The starting design was a 64-residue helical minibinder that lay with its first and third helices against the target, a carrier domain-containing protein from Streptosporangiales.

Target sequence: MTELTQRLVAFIQDNLVLDGDDIKVDETTPLLVSGLLDSLRTARLLNFLRKDVGVPVPAAKLDPENFKDVATIVAMVRELESV

Starting design: SLADFLRHLRAMKKIFKKIDLALANPPEERKKIFAEVRRMIRKLERDAPELIELLLEIADGQDN

Backbone model:
């Protein structure tokens, strides 16, 4: 598991999973199907990527297929970094 | 729900398209476009103050 993958899993586990939820997050946890991402949590994730990871997400990437799990988000971020 | 998420993602995409437009413009026009971005964000009522504040933080960070 890459450093970016580990950072994203930790962020989601620590900041998006509520204390009463028994969801254990890994890089394949379905974020959309599980309902873990809503609008507020997605905005928190986007702000984390911009502020802490240094990768602002452009409008062209705001599609549901890019947020289905952490592995997919990492691939999106790596694509954005490679330009 | 998934339907709610998709609706909100589409609304955020419209806002982010405006941010992308602002960043493609000279500084004087950029400030005017970011003023419009902030107005669009403040019209979001569903997840009220926390969502509005987070999107304003994103817009402010991009505007600087």

Helix 1 supplied most of the contacts. Binder F5 and H8 sat by the target stretch from L32 to S39, M12 met target A43, and L6, L9, K13, F16, K17 and D20 lined up along target A59 to P64. From helix 3, binder E50, L51, L54, E57, I58 and Q62 followed the target helix that runs from S39 to K51.

All structures were computed, and every effect came from comparing predicted interfaces, with nothing measured. Each candidate was made from the best design so far, called the reference, and judged against it.

The first candidate combined F5->P and L54->Y. Binder F5 had rested on target L32, L37 and D38, and binder L54 on target L40, A43 and R44. With both edits in place, the target was predicted to be engaged far worse than by the reference, and no reliable pose emerged. Proline may have disturbed helix 1, or tyrosine may have crowded the target helix, but the two effects could not be separated.

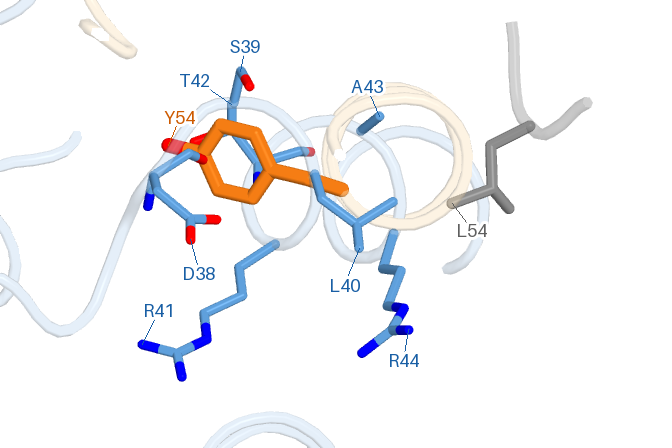
L54->Y laid onto the earlier design's pose near target L40, A43 and R44, with the old side chain gray, the new one orange and target residues blue. Only one of the repeated predictions is pictured each time, with dashes for its possible hydrogen bonds; the text counts only contacts that most of the models share.

L9->D changed a helix 1 leucine that lay against target L62, D63 and P64. The predicted binding outlook was strongly negative, and leucine stayed. The candidate could not be placed on the target with confidence. Aspartate probably put a charge where it would be poorly hydrated, against two nonpolar side chains and beside the like charge of target D63.

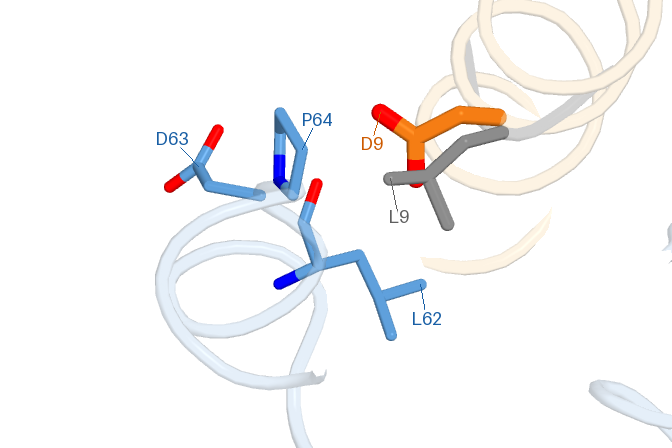
L9->D laid onto the earlier design's pose, with target L62, D63 and P64.

L55->Q altered a helix 3 residue that only grazed target A43. Grafting it onto the reference greatly loosened the predicted grip, and it was dropped. No dependable pose remained. So slight a contact hardly explains the loss; the leucine may have mattered more for holding the binder's own helices together.

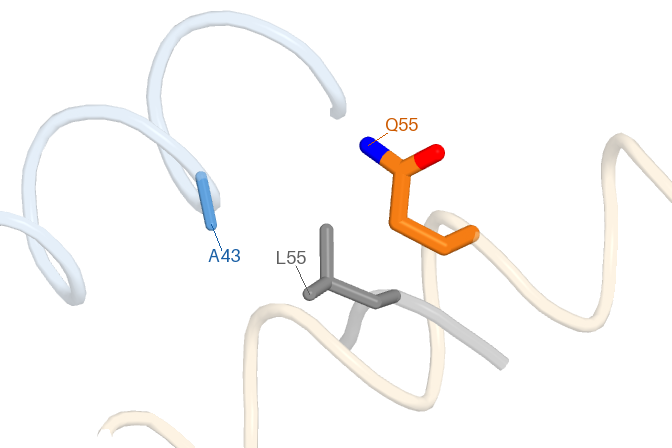
L55->Q beside target A43.

I52->A shortened a helix 3 side chain that had no lasting contact with the target. Computed binding was much tighter, and this candidate became the reference. Alanine made no lasting contact either, and binder E57 lost its hydrogen bond to target N47 and its salt bridge to target K51. The contacts therefore did not explain the gain, though a smaller side chain might have let the binder's helices settle differently.

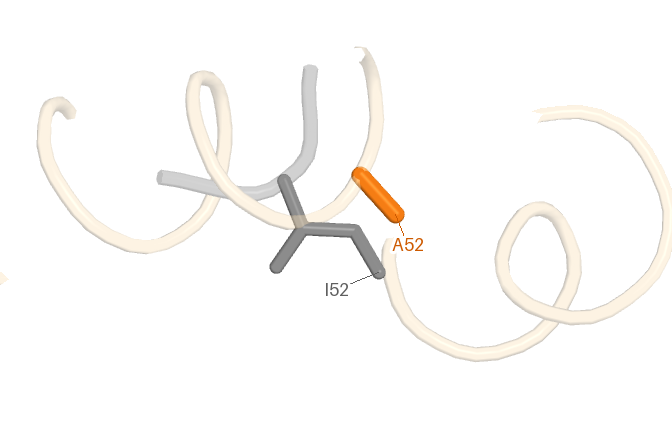
I52->A, with no target residue close enough to be drawn.

L2->M and A3->P came together at the beginning of helix 1, where neither old residue steadily touched the target. Swapped into the reference, they boosted predicted binding, and both were carried forward. The new residues also stayed out of the interface. Proline is often comfortable in a helix's first turn, so an effect on the binder's shape was plausible, but neither edit could be credited alone.

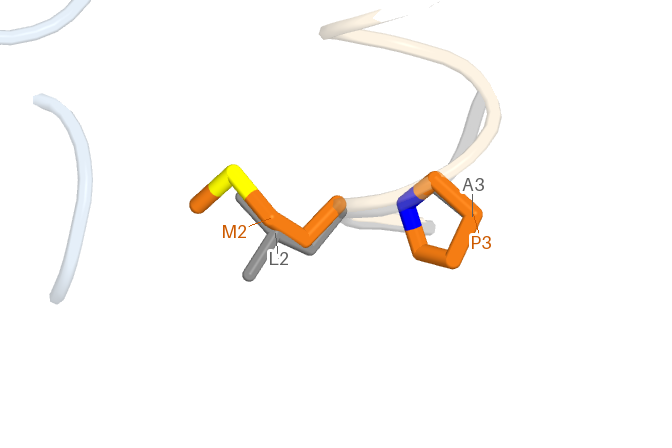
L2->M and A3->P, with no target residue near enough to show.

K17->E reversed the charge of a helix 1 residue that leaned on target A59. With it in place, the modelled target was engaged about as well as by the reference, which was retained. Glutamate still touched A59, while binder K13 gained a hydrogen bond to the A59 backbone and lost a contact with target A60. Position 17 seemed to offer mainly the carbon stem of its side chain, whatever the charge.

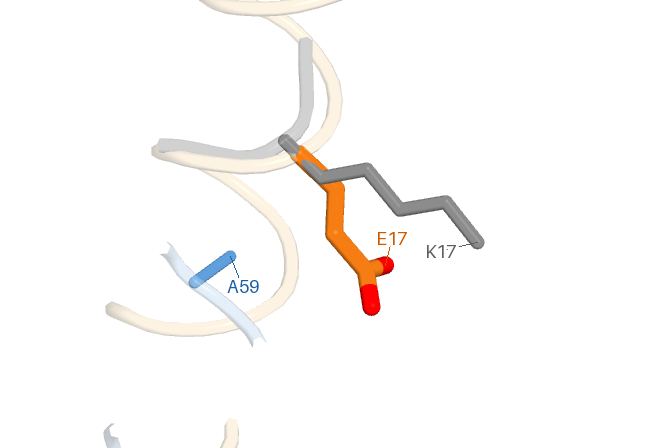
K17->E next to target A59.

F16->M replaced the helix 1 ring that sat among target L46, A59 and L62. The predicted outlook for binding was neutral, and the edit was not kept. Methionine held A59 and L62 but no longer reached L46, and binder K13 again left target A60. A flexible hydrophobic chain apparently covered enough of this patch to stand in for the ring.

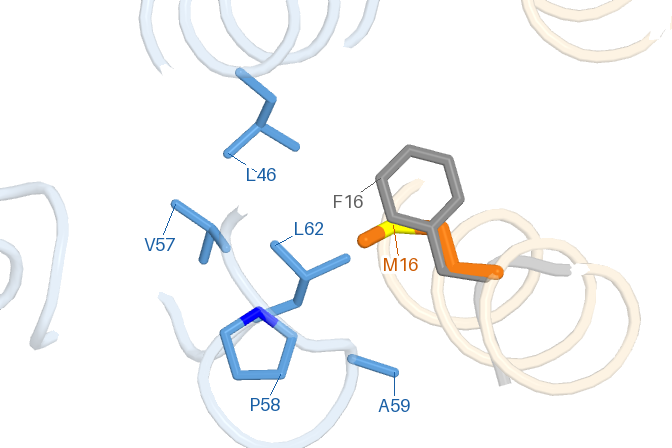
F16->M among target L46, V57, P58, A59 and L62.

F5->M in helix 1 was paired with E50->F in helix 3. In the reference, binder F5 touched target L32, D38, S39 and P64, and binder E50 touched target L40. Adding the pair loosened the modelled grip, so neither was adopted. Methionine kept D38 and S39 and reached target T42, but gave up L32 and P64; phenylalanine at 50 still met only L40. Either the lost ring at 5 or the new one at 50 could have been responsible.

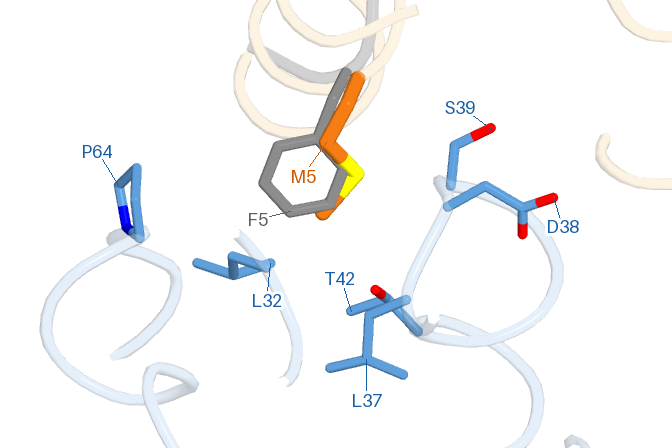
F5->M with target L32, L37, D38, S39, T42 and P64.

L6->N and D20->M lay toward opposite ends of helix 1, where binder L6 rested on target P64 and binder D20 by then only brushed target A59. Computed binding was essentially unaltered, and the reference stood. Asparagine scarcely reached P64, methionine found no regular partner, and binder K13 lost target A60. Neither original side chain appeared to contribute much in this reference, although opposing effects could have cancelled.

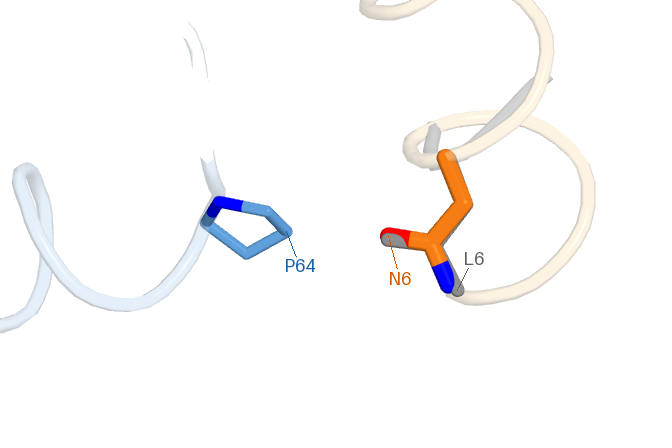
L6->N beside target P64.

K17->I put a branched hydrophobic residue in place of the helix 1 lysine lying on target A59. Swapped into the reference, it did not appreciably alter predicted binding and was set aside. Isoleucine kept the A59 contact, while binder K13 came away from target A60. With positive, negative and nonpolar residues performing alike, position 17 looked permissive.

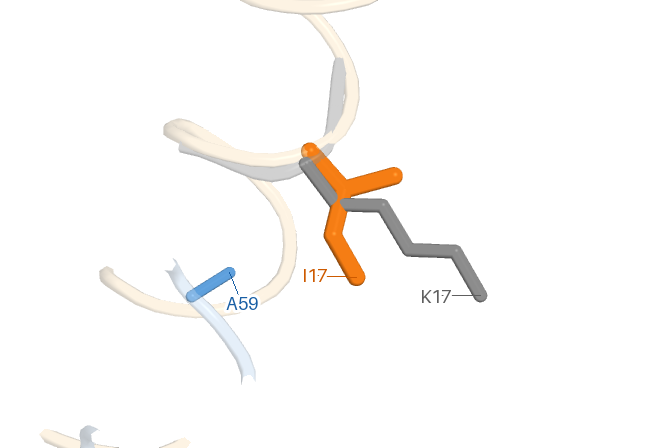
K17->I next to target A59.

L54->V trimmed the helix 3 leucine that spanned target L40, A43 and R44. With valine in place, the target was predicted to be engaged better, and the candidate became the reference. Valine kept A43 and R44 and released L40. Elsewhere, binder D20 gained contact with target P58 and a hydrogen bond to the target A59 backbone, and binder E57 recovered its hydrogen bond to target N47, although binder K13 lost target A60. The shorter side chain may have allowed both helices to seat more favorably.

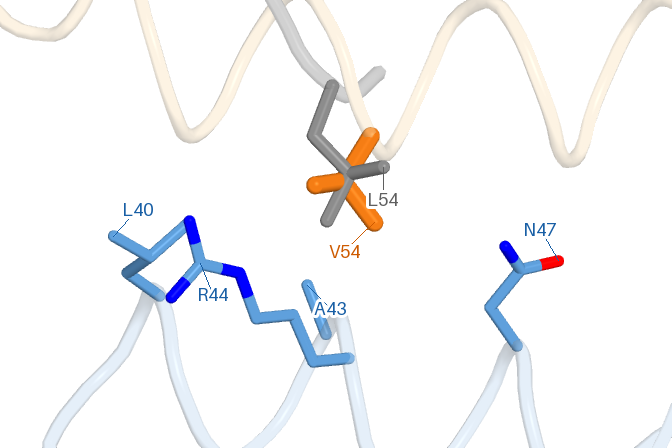
L54->V against target L40, A43, R44 and N47.

V54->I and G61->S both enlarged helix 3 residues. Binder V54 had sat on target A43 and R44, and binder G61 had just skimmed target R50. The predicted binding outlook was negative, and the pair was dropped. Isoleucine reached target L40 and serine formed a hydrogen bond to R50, but binder D20 lost its hold on target P58 and A59, and binder Q62 left R50. Extra bulk at 54 may have undone the seating that valine allowed, though the serine could not be ruled out.

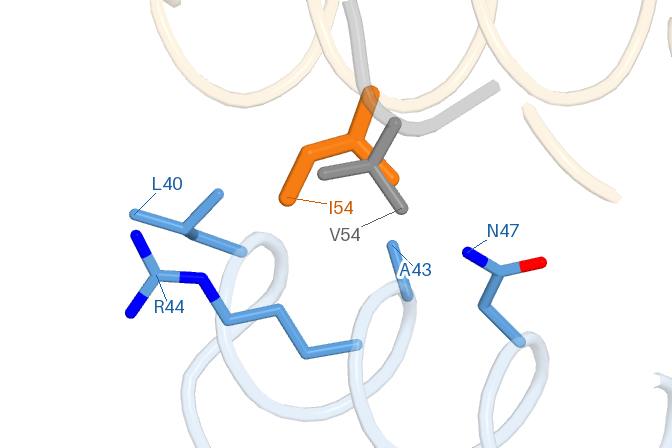
V54->I against target L40, A43, R44 and N47.

D20->V removed the helix 1 aspartate that touched target P58 and hydrogen-bonded to the backbone of target A59. Grafted onto the reference, it weakened the predicted grip, so aspartate stayed. Valine made no persistent target contact; binder F5 picked up target P64, and binder Q62 lost target R50. The aspartate probably mattered once it was properly engaged, which would explain why replacing it earlier, when it hardly reached the target, had shown no cost.

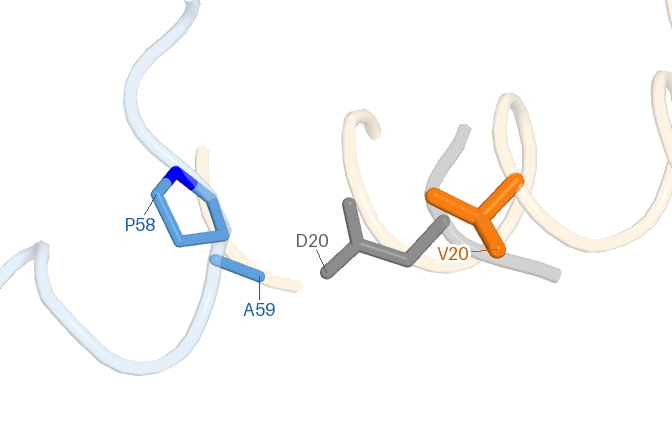
D20->V near target P58 and A59.

E50->F and G61->W placed two aromatic residues on helix 3, where the glutamate had touched target L40 and the glycine had only marginal contact with target R50. Computed binding was weaker, and neither edit was retained. Phenylalanine lay on L40 and tryptophan on R50, while binder E57 lost its hydrogen bond to target N47. The added bulk may have displaced the helix. Both candidates containing E50->F fared worse, but each carried another edit as well.

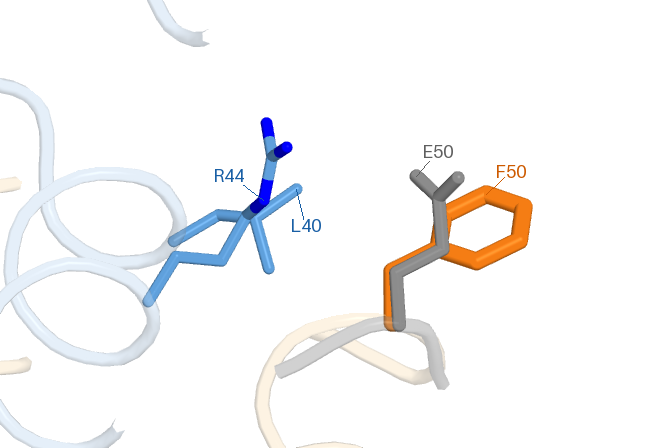
E50->F with target L40 and R44.

E50->K reversed the charge of that same binder glutamate beside target L40. Introduced into the reference, it left predicted binding about the same and was not carried forward. Lysine touched L40 just as glutamate had. The starting design's salt bridge from E50 to target R44 was already absent in this reference, which may be why charge made so little difference.

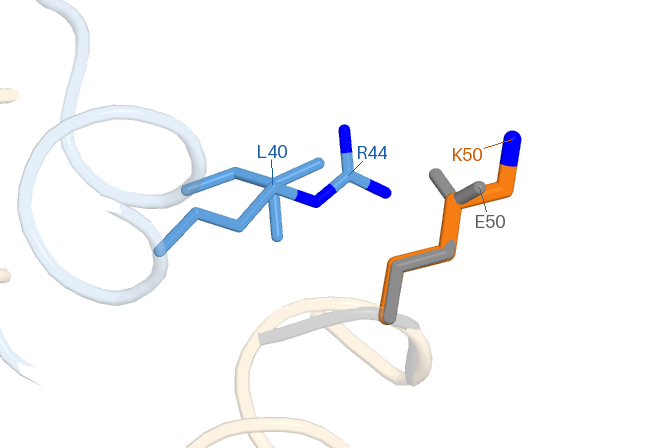
E50->K with target L40 and R44.

F5->H offered a smaller, more polar ring where the helix 1 phenylalanine met target L32, D38 and S39. With histidine there, predicted engagement roughly matched the reference, which stayed. Histidine lost L32, kept the other two and hydrogen-bonded to the S39 backbone. Binder H8 let go of S39 as binder L9 and M12 reached it; L9 also left target L62, whose backbone gained a hydrogen bond from binder K13. These gains and losses seemed to balance.

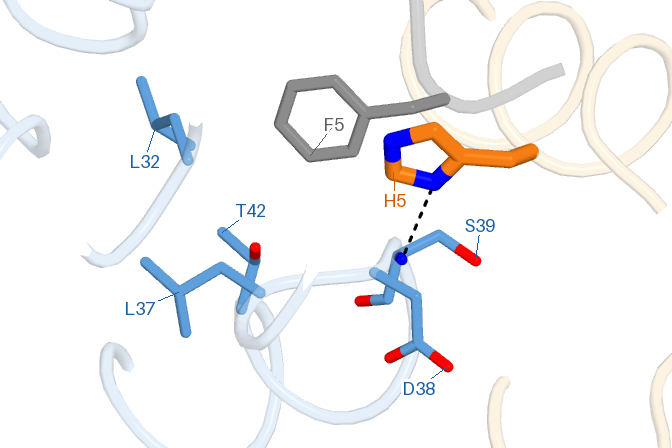
F5->H among target L32, L37, D38, S39 and T42.

K13->R exchanged the helix 1 lysine that lay across target A59 and L62 and formed a salt bridge with target D63. The binding outlook was predicted to be neutral, and lysine was kept. Arginine stayed on A59 and hydrogen-bonded to the L62 backbone, without the salt bridge. One polar interaction apparently made up for the other.

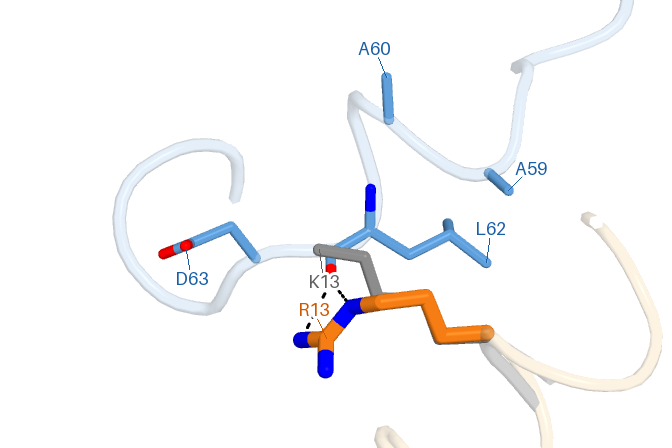
K13->R with target A59, A60, L62 and D63.

D20->Y put a large aromatic residue in place of the binder aspartate that held target P58 and the A59 backbone. Grafting it onto the reference loosened the expected grip, and it was not adopted. Tyrosine still touched P58 but hydrogen-bonded to the backbone of target V57 instead, and binder F5 gained target P64. As with valine, the loss of the A59 hydrogen bond was a likely cause.

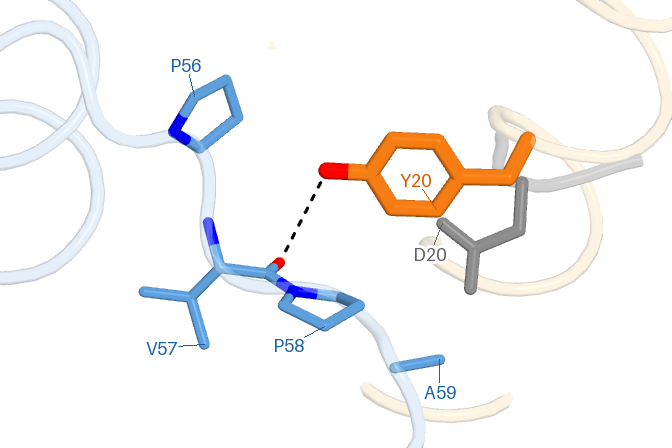
D20->Y beside target P56, V57, P58 and A59.

The best design overall carried L2->M, A3->P, I52->A and L54->V. It ranked far above the start in predicted binding, and its interface was modelled with confidence.

Final design: SMPDFLRHLRAMKKIFKKIDLALANPPEERKKIFAEVRRMIRKLERDAPELAEVLLEIADGQDN

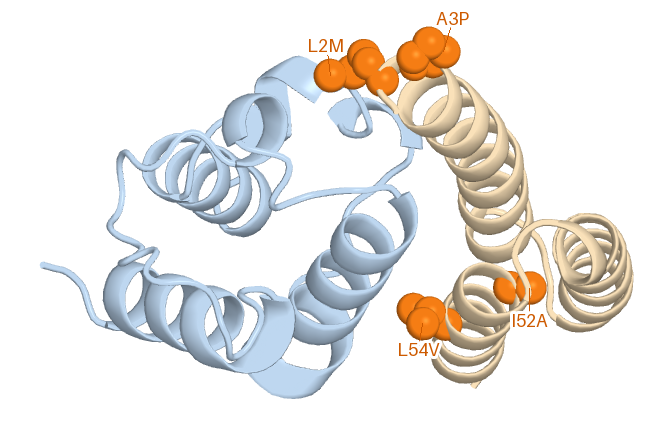
The whole final complex, with the target pale blue, the binder pale orange and the side chains that differ from the start as orange spheres.

Taken together, the predictions favored a binder whose first helix laid hydrophobic side chains on target L46, A59, L62 and P64, with leucine at 9 and phenylalanine or methionine at 16. Around these, they favored aspartate at 20 bonding to the target A59 backbone, and accepted lysine or arginine at 13 and phenylalanine or histidine at 5. Binder position 17 tolerated varied chemistry, and 50 took either charge. Binder H8, M12, L51, E57, I58 and Q62 also lined the final interface, but their preferences went untested.

On helix 3, the predictions favored modest size: valine at 54 against target A43 and R44, and alanine at 52 away from the interface, with leucine retained at 55. Methionine at 2 and proline at 3 helped as a pair. They disfavored aspartate at 9, glutamine at 55, and valine or tyrosine in place of an engaged D20. Paired edits gave less certain grounds to avoid proline or methionine at 5, tyrosine or isoleucine at 54, phenylalanine at 50, and serine or tryptophan at 61.